Side-chain swaps in a nanobody against a DUF5659 protein

The target is a DUF5659 domain-containing protein from the Microgenomates group.

Target sequence: MELKMKNPMESNEFKLSDFYQSVILKTAGFPLVRLEKQDRQHFVFVFEDSDNQDSDNQAELILSRYWNHELQVDARDLIESINELKTRIHSGV

Starting nanobody, numbered sequentially rather than by an antibody scheme: QLQLVESGGGLVQPGGSLRLSCEASGFIFSGRVMGWYRQAPGKQRELVAFIFADVRINYADSVKGRFTISRDNAKNTVYLQMNSLRPEDTAIYYCAKGSSGRNFKLEEGYDYWGKGTPVTVSS

Structure prediction before any mutation:
């Protein structure tokens, strides 16, 4: 199989509105592509899920590990992710 | 003290296989992203693969389907299984530790590097 470089604009997207699940994805290294203002003060967080087409839905797998109490993260990285997402929400970008 | 010690490199014929290991110490391993990079002579160092937890995995297009990254948190070890090796895989392979929440595809997302283990694929 011939492997080709992916255009960044063709990345798979994973959308969710839960703030703390979004913190988990940010901590796990999923790029936050944008915020979509859904209504008034509600945001949808849009992450790039997989950089490769043959991968399972890694965002859902990470969140499953989180819900099952099986995901380990660095505590400072988690706090930094919380603060970064709060800044994004308050700035609207 | 932080340490990353790579092993398992060597000389192998085209089509062959090698398994690289990287033993880590001096930090909490299970919550960290780990990566493998390689540098061929005269080339820039390039990402081969990274892993965060056992399910957040990325491969360079050039190795996808041939290489498998994995980790064993009980042994503080990350592995790279390299199958169907080609001469262009010849390089020094480096283990790298990153900061979670960074862009793991970028070299600057990694803050500590091993000394490397050489891999030569030749007839």
């Amino acid at each position: 199989m011939e492997l080709k470089m992916k255009n960044p604009m063709e990345s798979n997207e994973f959308k969710l509105s839960d703030f703390y699940q979004s913190v988990i994805l940010k901590t796990a290294g999923f790029p936050l592509v944008r915020l979509e203002k859904q209504d008034r003060q509600h945001f949808v967080f849009v992450f790039e899920d997989s950089d490769n087409q043959d991968s399972d839905n890694q965002a859902e797998l990470i969140l499953s590990r989180y819900w099952n109490h099986e995901l380990q993260v660095d505590a400072r990285d988690l706090i930094e992710s919380i603060n970064e997402l709060k800044t994004r929400i308050h700035s609207g970008v | 003290q932080l340490q990353l010690v790579e092993s398992g490199g060597g000389l192998v014929q085209p089509g062959g296989s090698l398994r690289l290991s990287c033993e880590a110490s001096g930090f909490i391993f299970s919550g960290r992203v780990m990566g493998w990079y390689r540098q061929a002579p005269g080339k820039q160092r390039e990402l081969v693969a990274f892993i965060f937890a056992d399910v957040r995995i990325n491969y360079a297009d050039s190795v996808k389907g041939r290489f498998t990254i994995s980790r064993d948190n009980a042994k503080n070890t990350v592995y790279l299984q390299m199958n169907s090796l080609r001469p262009e895989d010849t390089a020094i392979y480096y283990c790298a530790k990153g900061s979670s929440g960074r862009n793991f595809k970028l070299e600057e997302g990694y803050d500590y590097w091993g000394k490397g283990t050489p891999v030569t694929v030749s007839s």

Every structure and every effect on binding here is a computer's prediction, not a measurement.

Binder R32, in CDR1, forms salt bridges with target D74 and D77. In CDR2, A53 grazes target I62 and L71, and D54 pairs with target R65. With R32S/A53S/D54G, would the complex be more or less stable? More stable, the prediction says, and this becomes the parent sequence, on which further swaps are made. Those salt bridges go, but S53 hydrogen-bonds to target R65, binder V55 settles against that arginine, and binder R56 and K105 pair with target D49. The gains may outweigh the losses, though no single swap can be credited.

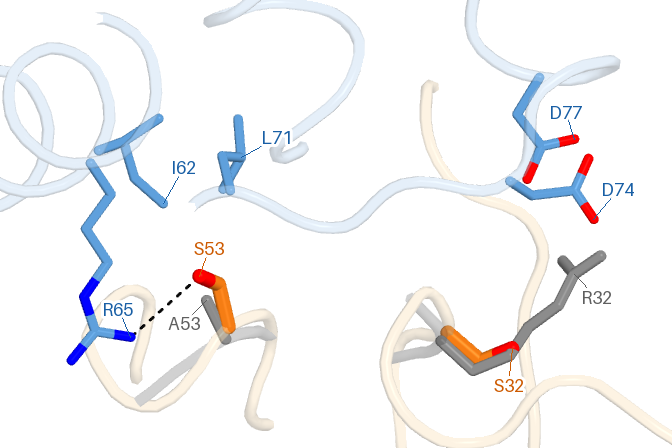
A53S and R32S, with old side chains in gray, new ones in orange, and target I62, R65, L71, D74 and D77 in blue. These views use one predicted model apiece and draw its polar contacts as dashes; the discussion ignores those that don't recur across predictions.

Binder S53 now bonds to target R65, V55 rests on target L61, I62 and R65, and the G101 backbone bonds to target K26. Is S53N/V55L/G101K better, worse or the same for binding? Far worse, as computed, so the parent sequence stays. No reliable pose emerges. All three side chains grow, so crowding is one possibility.

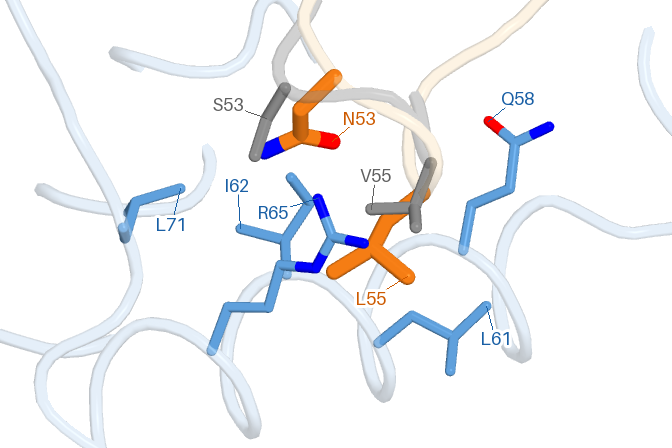
V55L and S53N, overlaid on the parent's pose, with target Q58, L61, I62, R65 and L71.

Binder F52 lies against target A28 and I62, while G54 only brushes target R65. Does F52Y/G54D make binding stronger or weaker? Much weaker, by prediction, and the pair is dropped. The variant cannot be placed with confidence. Tyrosine's hydroxyl may suit that nonpolar patch poorly, but this step cannot separate the swaps.

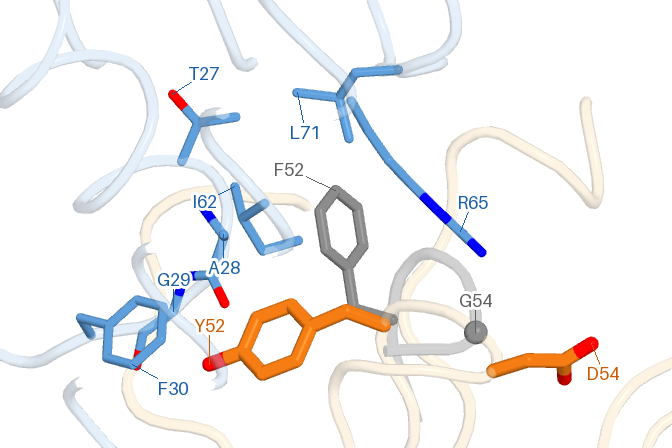
F52Y and G54D, overlaid on the parent's pose, near target A28, I62 and R65.

Binder G31 skims target Q72, V73 and D74, and S53 hydrogen-bonds to target R65. Where does G31P/S53D belong: stronger binder, weaker binder or no change? It is a far weaker predicted binder and is set aside. P31 meets target V73, and D53 leans on target L71 and forms a salt bridge with R65. Yet binder R56 and K105 lose their bridges to target D49, and the I57 backbone loses its bond to target N52. The local gains seem to cost the fit elsewhere.

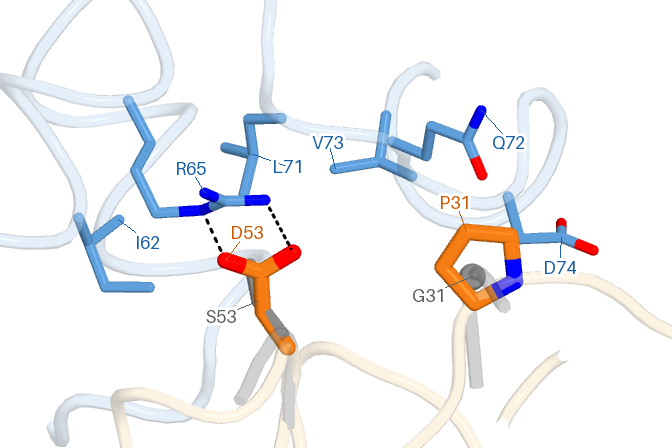
S53D and G31P with target R65, L71, Q72, V73 and D74.

S53A/V55G removes the serine hydroxyl beside target R65 and the valine side chain covering target L61 and I62. How would engagement change? It is predicted to weaken sharply, and the parent sequence stands. There is no dependable pose to inspect, but glycine would plausibly give up hydrophobic contact and make CDR2 floppier.

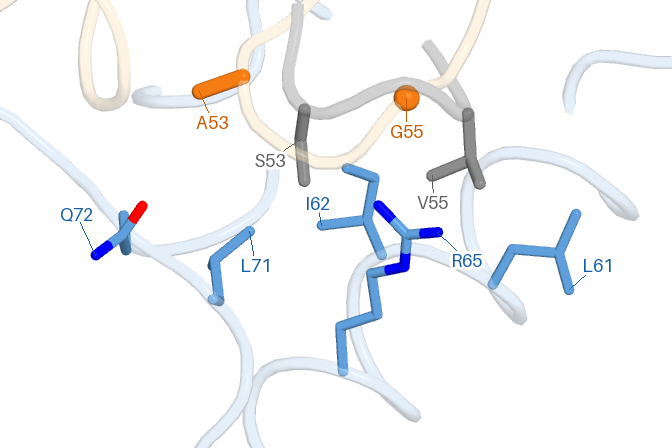
V55G and S53A, overlaid on the parent's pose, near target L61, I62, R65 and L71.

Binder S30 hydrogen-bonds to target Q72, and R102, in CDR3, just reaches target G29. With S30R/R102H, is binding tightened or loosened? Greatly loosened, by the look of the prediction, so neither swap is kept. The binder's placement is uncertain. A long arginine may be unable to reproduce serine's short-range bond, although the histidine could also be responsible.

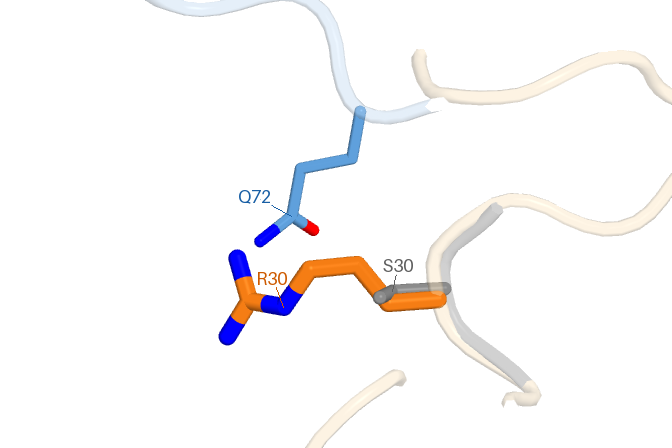
S30R, overlaid on the parent's pose, with target Q72.

V55W/R102T replaces the valine on target L61, I62 and R65, along with the arginine near target G29. Would this complex be more or less stable? Much less stable, as modelled, and the parent sequence is unchanged. No convincing arrangement is found. Tryptophan is hydrophobic like valine, but may be too bulky against this target helix.

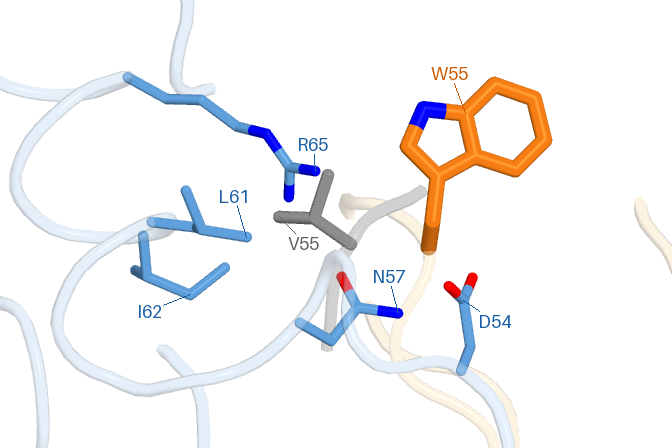
V55W with the target's D54, N57, L61, I62 and R65.

Binder F52 contacts target A28 and I62, while I57 bonds through its backbone to target N52 and Q58. Is F52L/I57K better than the parent sequence, worse or the same? Its predicted binding is far worse, and it is discarded. With no trustworthy pose, we can only suspect that leucine fills the space less well than a flat ring, or that lysine unsettles the bonded backbone.

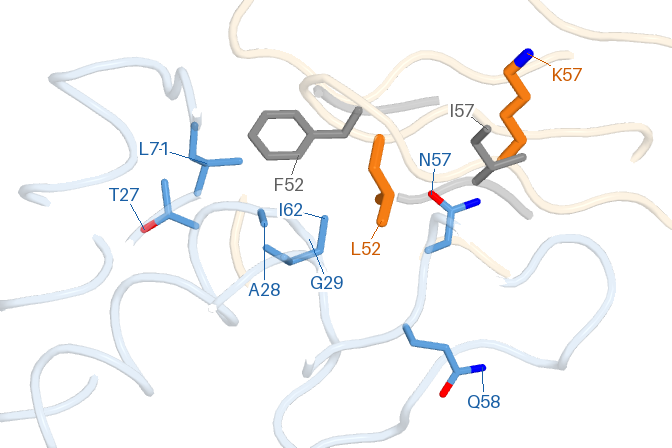
F52L and I57K near target A28, Q58, I62 and L71.

Binder S53 still bonds to target R65, and S100 sits against target D77, bonding to it through the backbone. Which word fits S53A/S100N, stronger or weaker? Stronger, in the prediction, and this is the new parent sequence. N100 keeps the backbone bond and also rests on target T27. A53 gives up the bonds to target R65, binder F52 gains contact with target L71, and binder K105 slips off target D51. Fuller packing may explain the gain. Alanine at 53 is evidently acceptable here, which casts suspicion on V55G in the earlier pairing.

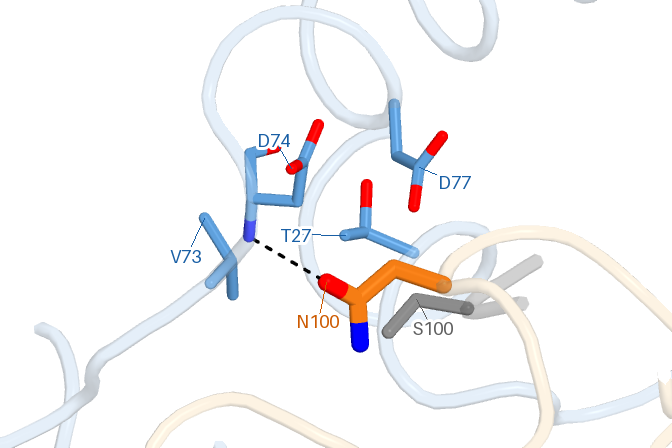
S100N with target T27, V73, D74 and D77.

Binder N100 now nestles against target T27 and D77, with R102 lightly touching target G29. Would you sort N100K/R102S as stronger, weaker or unchanged? Far weaker, by computation, so it is not carried forward. Lysine might look attractive beside an aspartate, but no credible pose results. Perhaps this spot needs a compact side chain, or binder R102 matters more than its slight contact suggests.

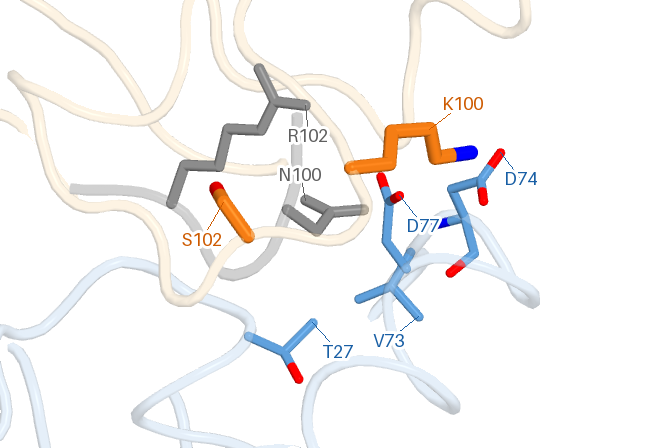
N100K and R102S, overlaid on the parent's pose, with target T27, V73, D74 and D77.

Neither G54 nor G109 of the binder holds a lasting contact with the target. How would G54D/G109A change engagement? It strengthens predicted engagement and becomes the parent sequence. D54 restores the salt bridge to target R65, binder K105 returns to lie against target D51, and A109 makes no stable contact. The charge pair is the visible candidate, though alanine could help by steadying CDR3. The result also makes tyrosine the likelier problem in F52Y/G54D.

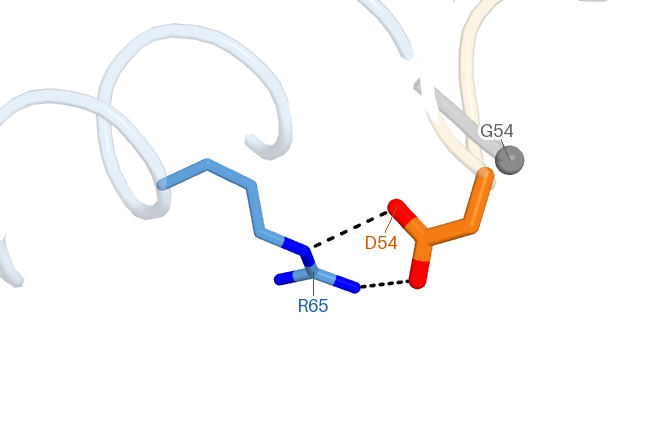
G54D with target R65.

Binder F52 covers target A28, I62 and L71, the G101 backbone bonds to target K26 and T27, and F104 lies over target A28 and G29. Does F52V/G101N/F104P tighten or loosen binding? The prediction has it loosening greatly, and the parent sequence stays. N101 adds bonds to target D77 and E80 but loses the one to T27. V52 retains only target A28, and P104 only target G29, while binder R56 and I57 shed hydrogen bonds. New polar contacts apparently cannot replace the aromatic rings.

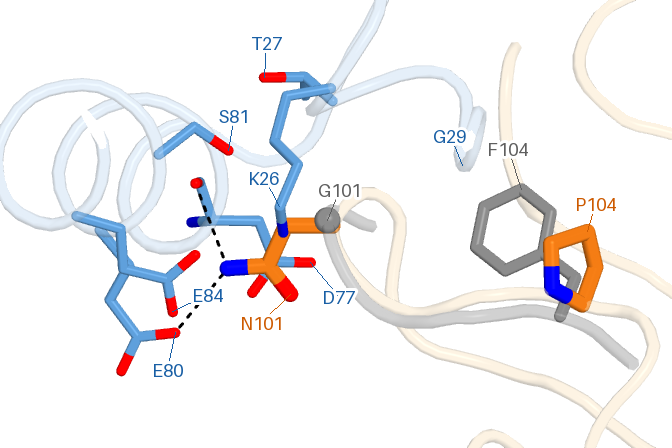
G101N and F104P near target K26, T27, G29, D77 and E80.

F52Y/K105R alters the ring on target A28, I62 and L71, and the lysine paired with target D49 and D51. Would the complex gain or lose stability? It is expected to lose a great deal, and the swaps are dropped. No pose is secure. Both tyrosine variants fare badly, which points toward the hydroxyl, although neither tests it alone.

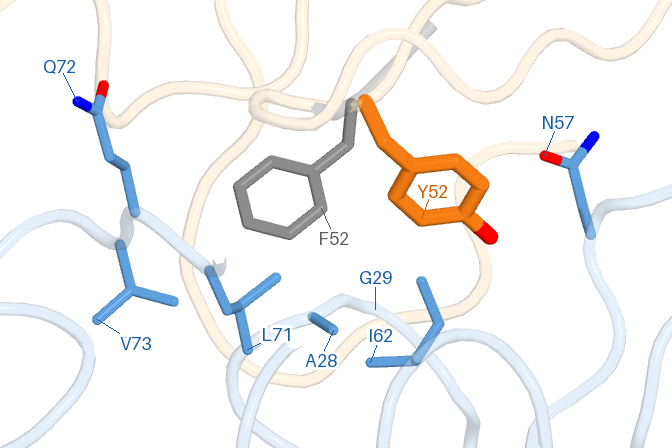
F52Y near target A28, I62, L71 and V73.

Binder A53 brushes target I62 and L71, and F104 covers target A28 and G29. Is A53G/F104E better, worse or the same? Much worse for computed binding, so the parent sequence holds. The docking is unresolved, but glutamate would put a charge where a nonpolar ring lay, and glycine may slacken CDR2.

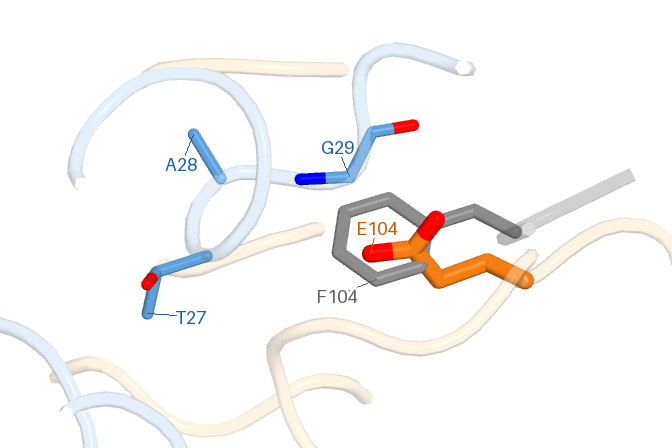
F104E with target T27, A28 and G29.

Binder A53 and R102 make only glancing contact, near target I62 and G29 respectively, whereas K105 forms salt bridges with target D49 and D51. Is binding stronger or weaker with A53S/R102Q/K105N? Far weaker, as predicted, and none of these swaps is kept. No firm pose is available. Since serine at 53 was tolerated earlier, the loss of positive charge is a reasonable suspect, especially beside the target's acidic loop.

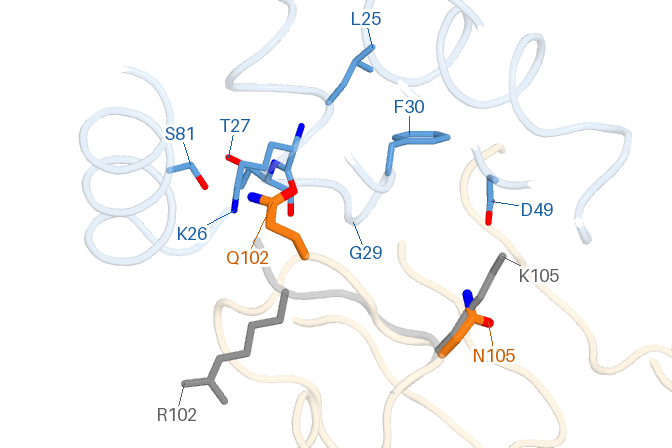
K105N and R102Q, overlaid on the parent's pose, near target K26, G29, F30 and D49.

F52W/G101A enlarges both the ring on target A28, I62 and L71 and the glycine bonded to target K26 and T27. Stronger binder, weaker binder or no change? A much weaker binder, by prediction, and it is set aside. W52 additionally reaches target T27 and V73, but A101 loses the backbone bonds, binder N100 loses its packing on T27 and its bond to target D74, and binder I57 releases target N52. The added bulk probably displaces neighboring contacts.

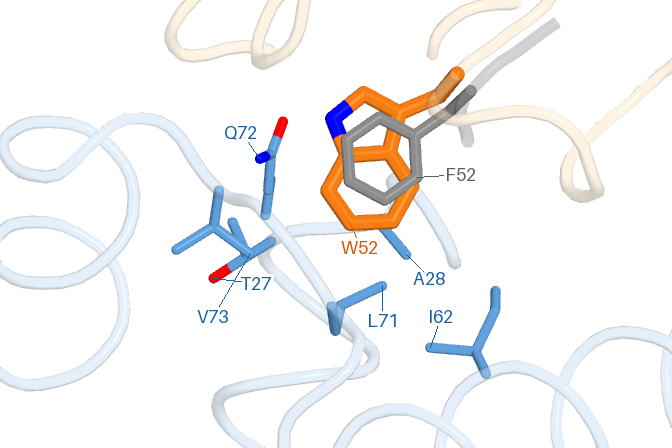
F52W with target T27, A28, I62, L71, Q72 and V73.

The best design in the series is the parent sequence reached with G54D/G109A: QLQLVESGGGLVQPGGSLRLSCEASGFIFSGSVMGWYRQAPGKQRELVAFIFADVRINYADSVKGRFTISRDNAKNTVYLQMNSLRPEDTAIYYCAKGSNGRNFKLEEAYDYWGKGTPVTVSS

It differs from the start by R32S/S100N/G109A, since positions 53 and 54 have returned to their starting residues. It ranks far above the start, and its predicted interface is moderately confident.

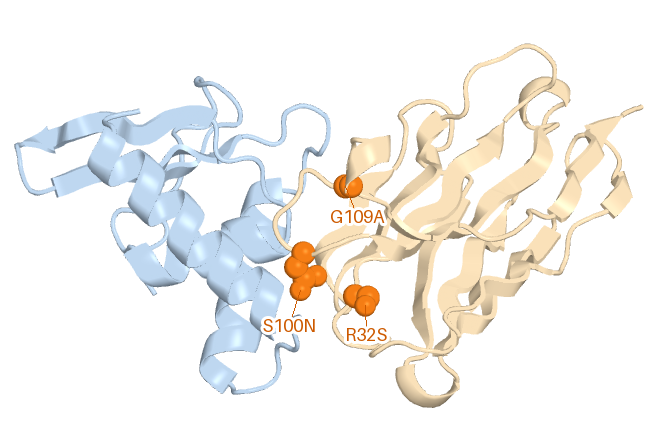
The whole final complex, with the target in pale blue, the binder in pale orange and side chains that differ from the start as orange spheres.

What, then, does this target want? In CDR2, the predictions favor phenylalanine at 52 against target A28, I62 and L71, alanine or serine at 53, and valine at 55 on target L61 and I62. Aspartate at 54 pairs with target R65, though glycine is tolerated. Binder R56 reaches target F30, D49 and Q58, while the I57 backbone bonds to target N52 and Q58. In CDR1, a small polar S30 meets target Q72.

In CDR3, they favor a compact polar asparagine at 100 by target T27 and D77, glycine at 101 for close backbone bonding, phenylalanine at 104 over target A28 and G29, and lysine at 105 facing target D49 and D51.

They disfavor resizing binder residues 52 or 55, adding a side chain at 101, and removing the ring at 104 or the charge at 105. Every variant replacing binder R102 also fares badly, which its contacts do not explain. Because the swaps come in groups, these preferences remain inferences, but together they warn against gaining a local contact at the expense of the surrounding hydrogen bonds and salt bridges.